Student: Which surface does this antibody Fv cover on its target, a DUF4242 domain-containing protein from an Alphaproteobacteria bacterium?

Target: MHLTEKAITENFDLLFYLEGKNAAGEAIWCYVTVPPDEVEVFLEQSAQPGFRPAEFADIVASGTGEPTDQEKDRLEDELGLERGVL

Starting design: VH: DVQLQESGPSLVKPSQTLSLTCSVTGDSISSKLWSWIRKFPGNRLEYMGYVYRDGDTDYNPSLKSRISITRDTSKNQYYLDLNSVTTEDTATYYCANDRGDYWGQGTLVTVSA VL: DIVLTQSPATLSVTPGNSVSLSCRASQSVNKVLHWYQQKSHESPRLLIKFAKKLESGIPSRFSGSGSGTDFTLSINSVETEDFGMYFCQQSFFDPLTFGGGTKLEIK

Folding the sequences together gives this model.
Amino acid sequence: MHLTEKAITENFDLLFYLEGKNAAGEAIWCYVTVPPDEVEVFLEQSAQPGFRPAEFADIVASGTGEPTDQEKDRLEDELGLERGVL
Amino acid sequence: DVQLQESGPSLVKPSQTLSLTCSVTGDSISSKLWSWIRKFPGNRLEYMGYVYRDGDTDYNPSLKSRISITRDTSKNQYYLDLNSVTTEDTATYYCANDRGDYWGQGTLVTVSA
Amino acid sequence: DIVLTQSPATLSVTPGNSVSLSCRASQSVNKVLHWYQQKSHESPRLLIKFAKKLESGIPSRFSGSGSGTDFTLSINSVETEDFGMYFCQQSFFDPLTFGGGTKLEIK
Repeated sequence: MHLTEKAITENFDLLFYLEGKNAAGEAIWCYVTVPPDEVEVFLEQSAQPGFRPAEFADIVASGTGEPTDQEKDRLEDELGLERGVL
Repeated sequence: DVQLQESGPSLVKPSQTLSLTCSVTGDSISSKLWSWIRKFPGNRLEYMGYVYRDGDTDYNPSLKSRISITRDTSKNQYYLDLNSVTTEDTATYYCANDRGDYWGQGTLVTVSA
Repeated sequence: DIVLTQSPATLSVTPGNSVSLSCRASQSVNKVLHWYQQKSHESPRLLIKFAKKLESGIPSRFSGSGSGTDFTLSINSVETEDFGMYFCQQSFFDPLTFGGGTKLEIK
């Protein structure tokens, strides 16, 4: 599990990018939002074995492989972020 | 302060191409994703497709062989072309930004012989 | 395609009472579900994004909840201007889809 903080959304949630592998060994990714007052708990839990992002954060986009430029563009637009931030 | 306005014919004959224009003021069309949505009699909404900020498009598979969305950044307009229409394409057509917070007023297009 | 099933199809309410409108997704859309209001002869109006985030200018009597497949729009103390159609819409999967709507009408 690789975790990167990417942005603050227009609602002041923090946006994280996560990548890992599914049970079939395929590369997977997701973007999650976390309210500011829950970030400390989220980061603590993200470092533990068996971490499941959906239990501690809101998944707003996901996929296999790497996110495409179009998937990022759409998420940036949906979250009120400038193009290219992700 | 962002405003959208649909324009085009209100009556189209079967087998013709339905062509609509969305004029945008208060923002550049290069800064957002823009979509076409239609509402059928009976209140069913259908997402038709949208254009990304780089100009590429994504279409509802149900329309893919018939639909084209294009834009002209110098006029700050984007367009819908729907080929080979039938009476089942009668609907109110809306332009909107894809986030969904700005919508045009809608234009009723009737397909009738 | 993701099917969003709204219930009830019609909801009759006396102004001042509270109501809840249901939207169920055919598979999980996480929290990427949004709510719109559409009054007669008007364009849709965005009320709530991401299940619970109230849009600017929308009265606080509107609220949203849910995640995954089950979502609720709540209106506390319905006012006369609230009557009309309500649609849910998901944007987690392509193609983007709308629910069939709930008509909120005066009892």

Tutor: It covers a largely acidic helical face from Q70 to L79, including the basic R74, plus the strand around I59 and V60. Numbering is sequential along each chain; H: and L: mark the antibody's heavy and light chains, and unprefixed residues are the target's. All structures and binding outcomes here are computational estimates, and none has been measured.

Student: With the starting design as the reference, what about Y to N at position H:52 and F to V at L:50? H:Y52 rests on Q70 and D73, and L:F50 on V60, E78 and L79.

Tutor: That candidate scores below the reference. H:N52 finds no steady partner and L:V50 only grazes V60. Losing either ring's packing could explain it.

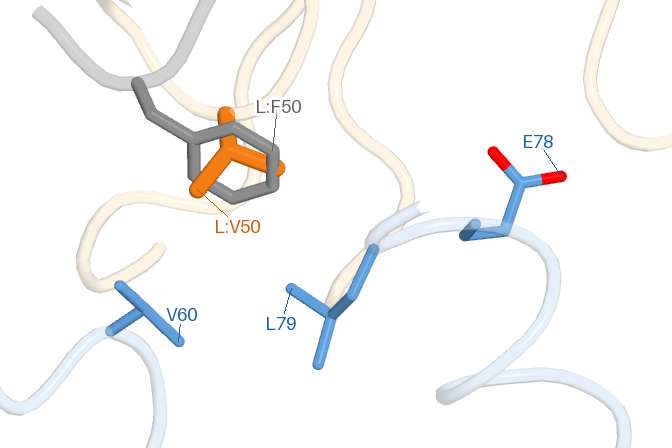
F to V at L:50 near V60, E78 and L79, with the old side chain gray, the new one orange and target residues blue. Throughout, dashed lines are the polar contacts of just the one model drawn; only those that persist from model to model count as bonds in the text.

Student: And L to R at H:33? This CDR-H1 leucine lies against R74 and D77.

Tutor: The modelled interface deteriorates sharply. No reliable pose emerges, so repulsion from R74 is only a possible cause.

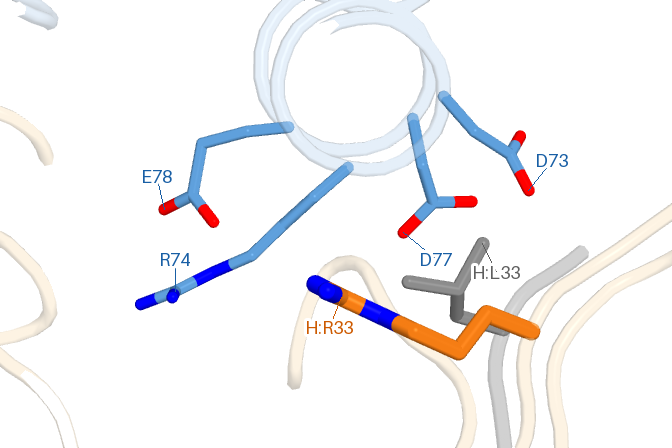
L to R at H:33, overlaid on the earlier pose near D73, R74, D77 and E78.

Student: What about Y to R at H:52, beside Q70 and D73, with L to I at L:96, which touches R74?

Tutor: It is predicted to bind more weakly. L:I96 still touches R74, but H:R52 meets only Q70, forming no salt bridge with D73. Lost hydrogen bonds nearby may contribute.

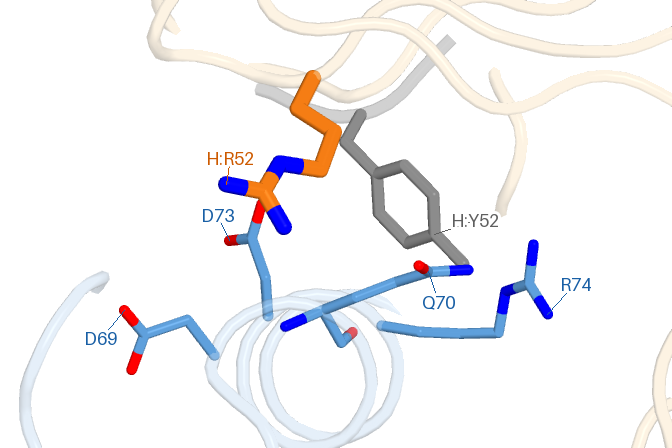
Y to R at H:52, with D69, Q70, D73 and R74.

Student: Suppose that tyrosine changes instead from Y to D at H:52, with R to K at H:99, a salt-bridge partner of E10 in CDR-H3?

Tutor: This scores above the reference and replaces it. H:K99 keeps the bridge and also touches E78. H:D52 sits near the like-charged D73, but new bridges from H:D54 to R83 and H:D98 to R74 may compensate. Neither substitution can be credited alone.

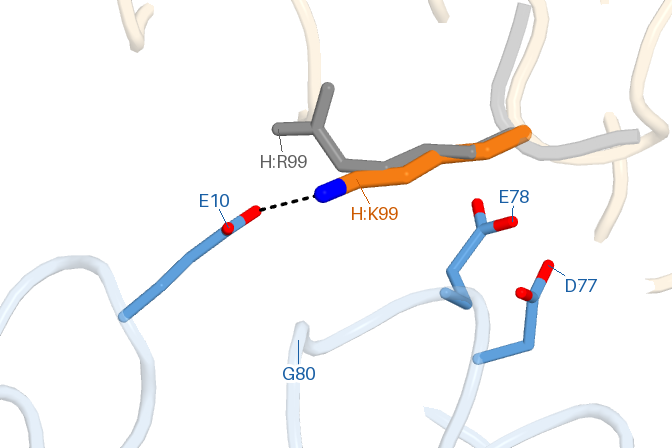
R to K at H:99, with E10, D77, E78 and G80.

Student: Then D to S at H:56, which only brushes Q70?

Tutor: Predicted binding is much weaker. The serine has no stable contact, L:H34 loses its hydrogen bond to E78, and L:F92 leaves I59. The local contacts don't explain so large an effect.

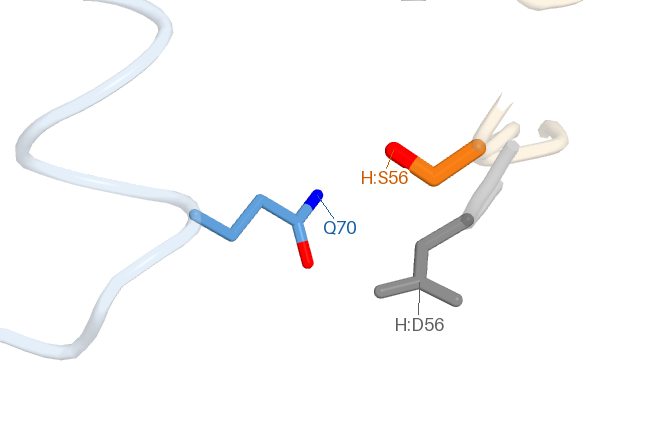
D to S at H:56, with Q70.

Student: How about D to L at H:98, which bridges to R74, with N to H at L:30, which lies on I59?

Tutor: The modelled interface improves, making this the reference. H:L98 packs against R74, L:H30 stays on I59, and L:S91 gains a backbone hydrogen bond to R74. Shedding a negative charge near an acidic helix may help, though the substitutions aren't separated.

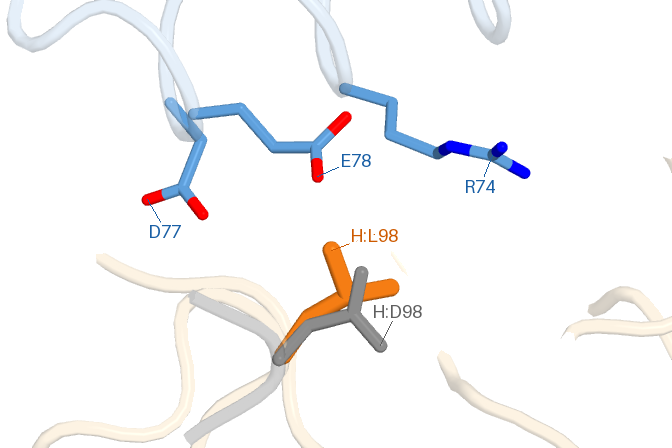
D to L at H:98, with R74, D77 and E78.

Student: And K to S at H:99, currently paired with E10?

Tutor: That scores below the reference. Serine hydrogen-bonds to D77, but the E10 bridge goes, as does that from L:K49 to E78. A long, positive side chain probably suits this acidic spot better.

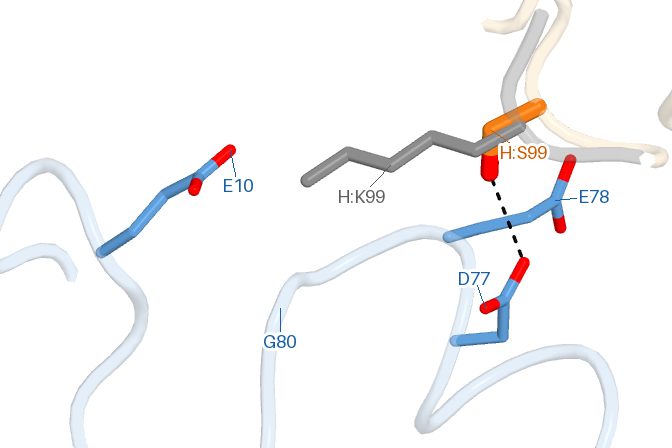
K to S at H:99, with E10, D77, E78 and G80.

Student: What of D to L at H:58, just skimming Q70, with F to S at L:92, which covers I59, V60 and A61?

Tutor: The two designs score about level, so the reference stays. H:L58 still skims Q70, and L:S92 merely brushes R74. New hydrogen bonds from L:H30 to S62 and between the L:K31 and I59 backbones may offset the lost packing.

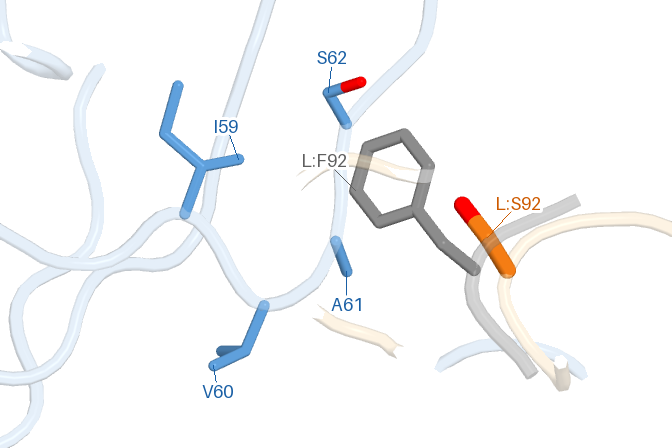
F to S at L:92, with I59, V60, A61 and S62.

Student: And Y to R at H:50, whose ring contacts Q70 and R74?

Tutor: Predicted binding hardly changes, and the reference stands. The arginine sits near the like-charged R74, and H:D52 loses a hydrogen bond to Q70. The contacts don't explain this tolerance.

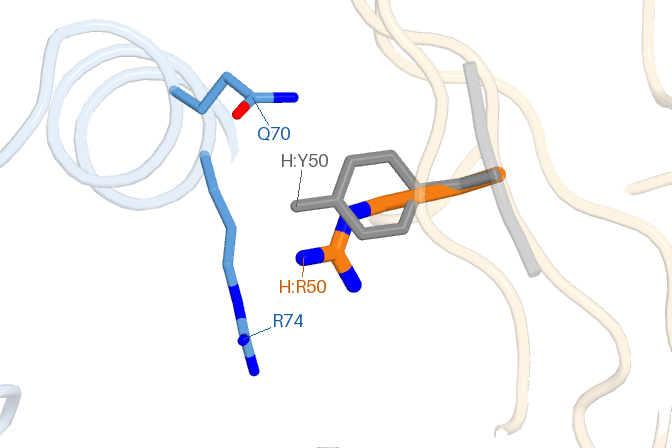
Y to R at H:50, with Q70 and R74.

Student: In CDR-L3, what about S to G at L:91 and F to L at L:92? The serine hydrogen-bonds to R74 and E78, and the phenylalanine covers I59 to A61.

Tutor: This falls far below the reference. Without a trustworthy pose, I can only suggest that the loop loses its hold on helix and strand.

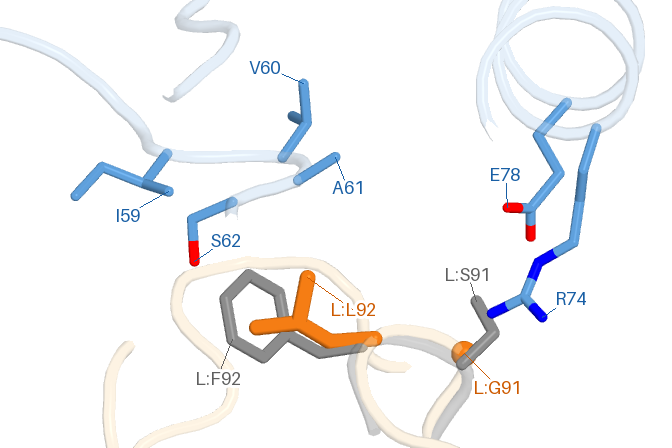
S to G at L:91 and F to L at L:92, overlaid on the earlier pose near I59 to S62, R74 and E78.

Student: And F to A at L:50, over V60, E78 and L79, with D to H at L:94, which bridges to R74?

Tutor: The modelled interface deteriorates greatly. L:A50 scarcely reaches L79, and L:H94 has no lasting contact. Lost hydrophobic packing, the lost bridge or both could be responsible.

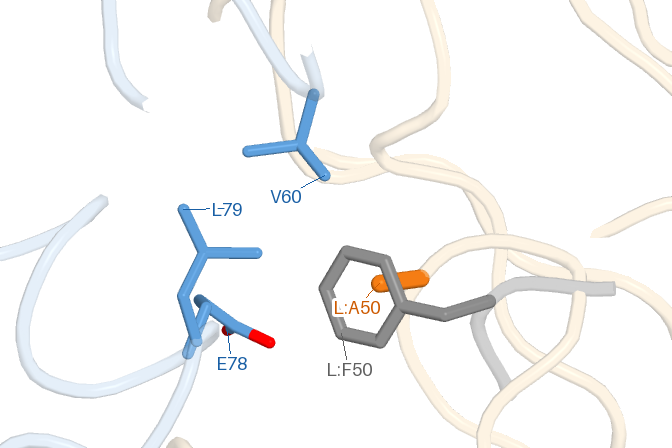
F to A at L:50, with V60, E78 and L79.

Student: What does F to L at L:92 do alone, at that I59 to A61 patch?

Tutor: It is predicted to bind much more weakly. Leucine keeps A61 and makes a backbone hydrogen bond to R74, but leaves I59 and V60. Serine also lost that packing, yet its candidate held level, perhaps through compensating bonds to the strand that don't appear here.

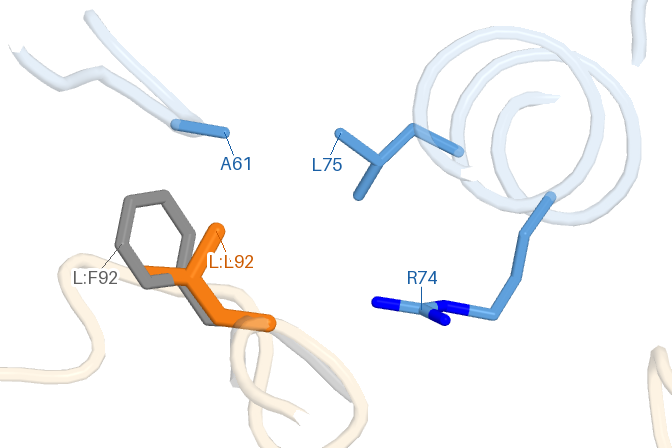
F to L at L:92, with the old binder overlaid on the new pose near A61, R74 and L75.

Student: And S to R at L:91, the hydrogen-bond partner of R74 and E78?

Tutor: Tighter binding is predicted, and this becomes the reference. Arginine keeps the backbone bond to R74 and forms a salt bridge with E78. L:H34 regains its bond to E78, while L:K49 switches from E78 to E10. Charge pairing is the likely benefit.

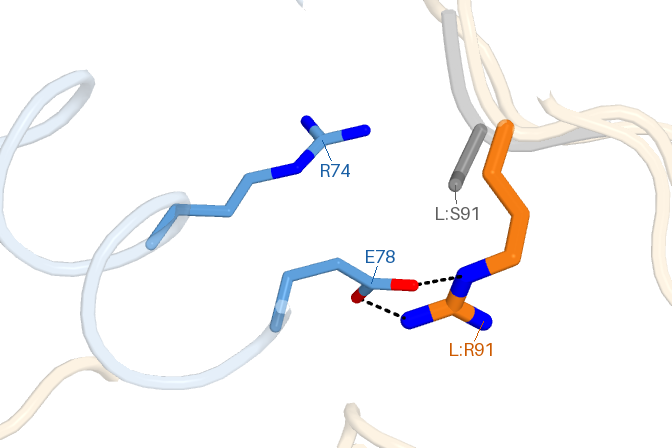
S to R at L:91, with R74 and E78.

Student: What about K to L at H:99, paired with E10, and F to G at L:50, over V60, E78 and L79?

Tutor: It scores far below the reference. H:L99 touches E78 but cannot bridge to E10, L:G50 holds nothing, and L:K53 loses its bridge to D13. Both the missing charge and the missing ring plausibly matter.

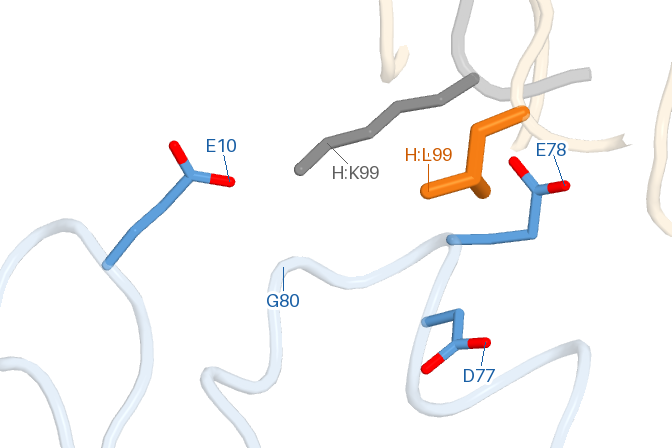
K to L at H:99, with E10, D77, E78 and G80.

Student: And L to W at H:33, against R74 and D77?

Tutor: Modelled binding weakens markedly. Tryptophan adds contacts with Q70 and D73, including a hydrogen bond to D73, but H:R53 loses its packing and backbone bond there. Like arginine, it may be too large, so extra contacts come at a neighbour's expense.

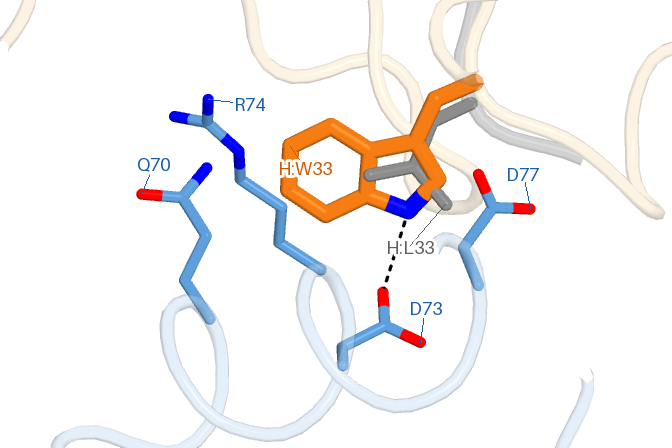
L to W at H:33, with Q70, D73, R74 and D77.

Student: How about D to E at H:52, which hydrogen-bonds to Q70 near D73, with F to L at L:50, over V60, E78 and L79?

Tutor: The modelled interface deteriorates substantially. H:E52 touches Q70 without the hydrogen bond and remains near D73, while L:L50 only grazes E78 and L79. Keeping charge and hydrophobicity apparently isn't enough when shape changes.

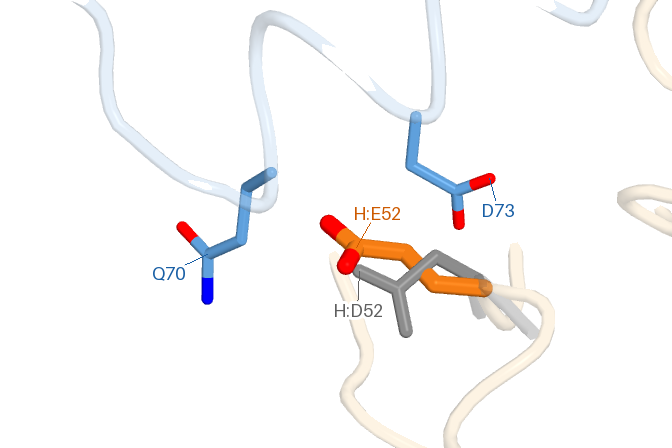
D to E at H:52, with Q70 and D73.

Student: Which design is best overall?

Tutor: The one carrying H:D52, H:L98, H:K99, L:H30 and L:R91. It scores far above the start, with a confidently predicted interface.

Final design: VH: DVQLQESGPSLVKPSQTLSLTCSVTGDSISSKLWSWIRKFPGNRLEYMGYVDRDGDTDYNPSLKSRISITRDTSKNQYYLDLNSVTTEDTATYYCANLKGDYWGQGTLVTVSA VL: DIVLTQSPATLSVTPGNSVSLSCRASQSVHKVLHWYQQKSHESPRLLIKFAKKLESGIPSRFSGSGSGTDFTLSINSVETEDFGMYFCQQRFFDPLTFGGGTKLEIK

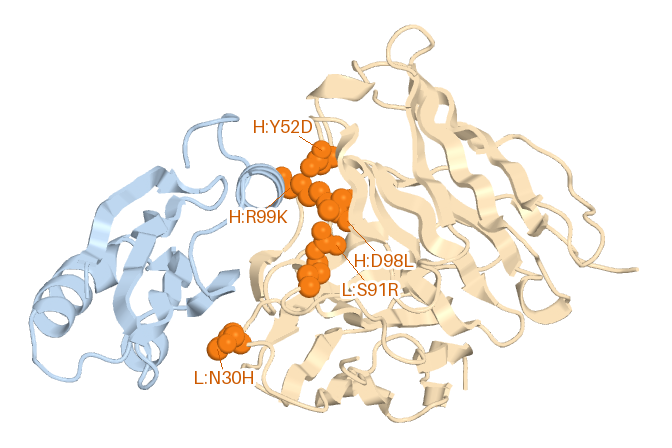
The final complex, with the target pale blue, the binder pale orange and side chains that differ from the start as orange spheres.

Student: So what does this target want from a binder?

Tutor: The predictions favor positive side chains facing its acids: arginine at L:91 for E78 and lysine at H:99 for E10, alongside H:R53 at D73. R74 is held by leucines at H:33 and H:98 and by L:D94, though the last two were never varied alone.

They also favor phenylalanine at L:92 against the strand and at L:50 over V60 and L79. Every smaller residue at L:50 scores lower, although always with another substitution. Aspartate remains the choice at H:56 and, less certainly, H:52, while H:50 tolerates arginine.

The predictions argue against bulky residues at H:33, uncharged ones at H:99, serine at H:56 and leucine at L:92.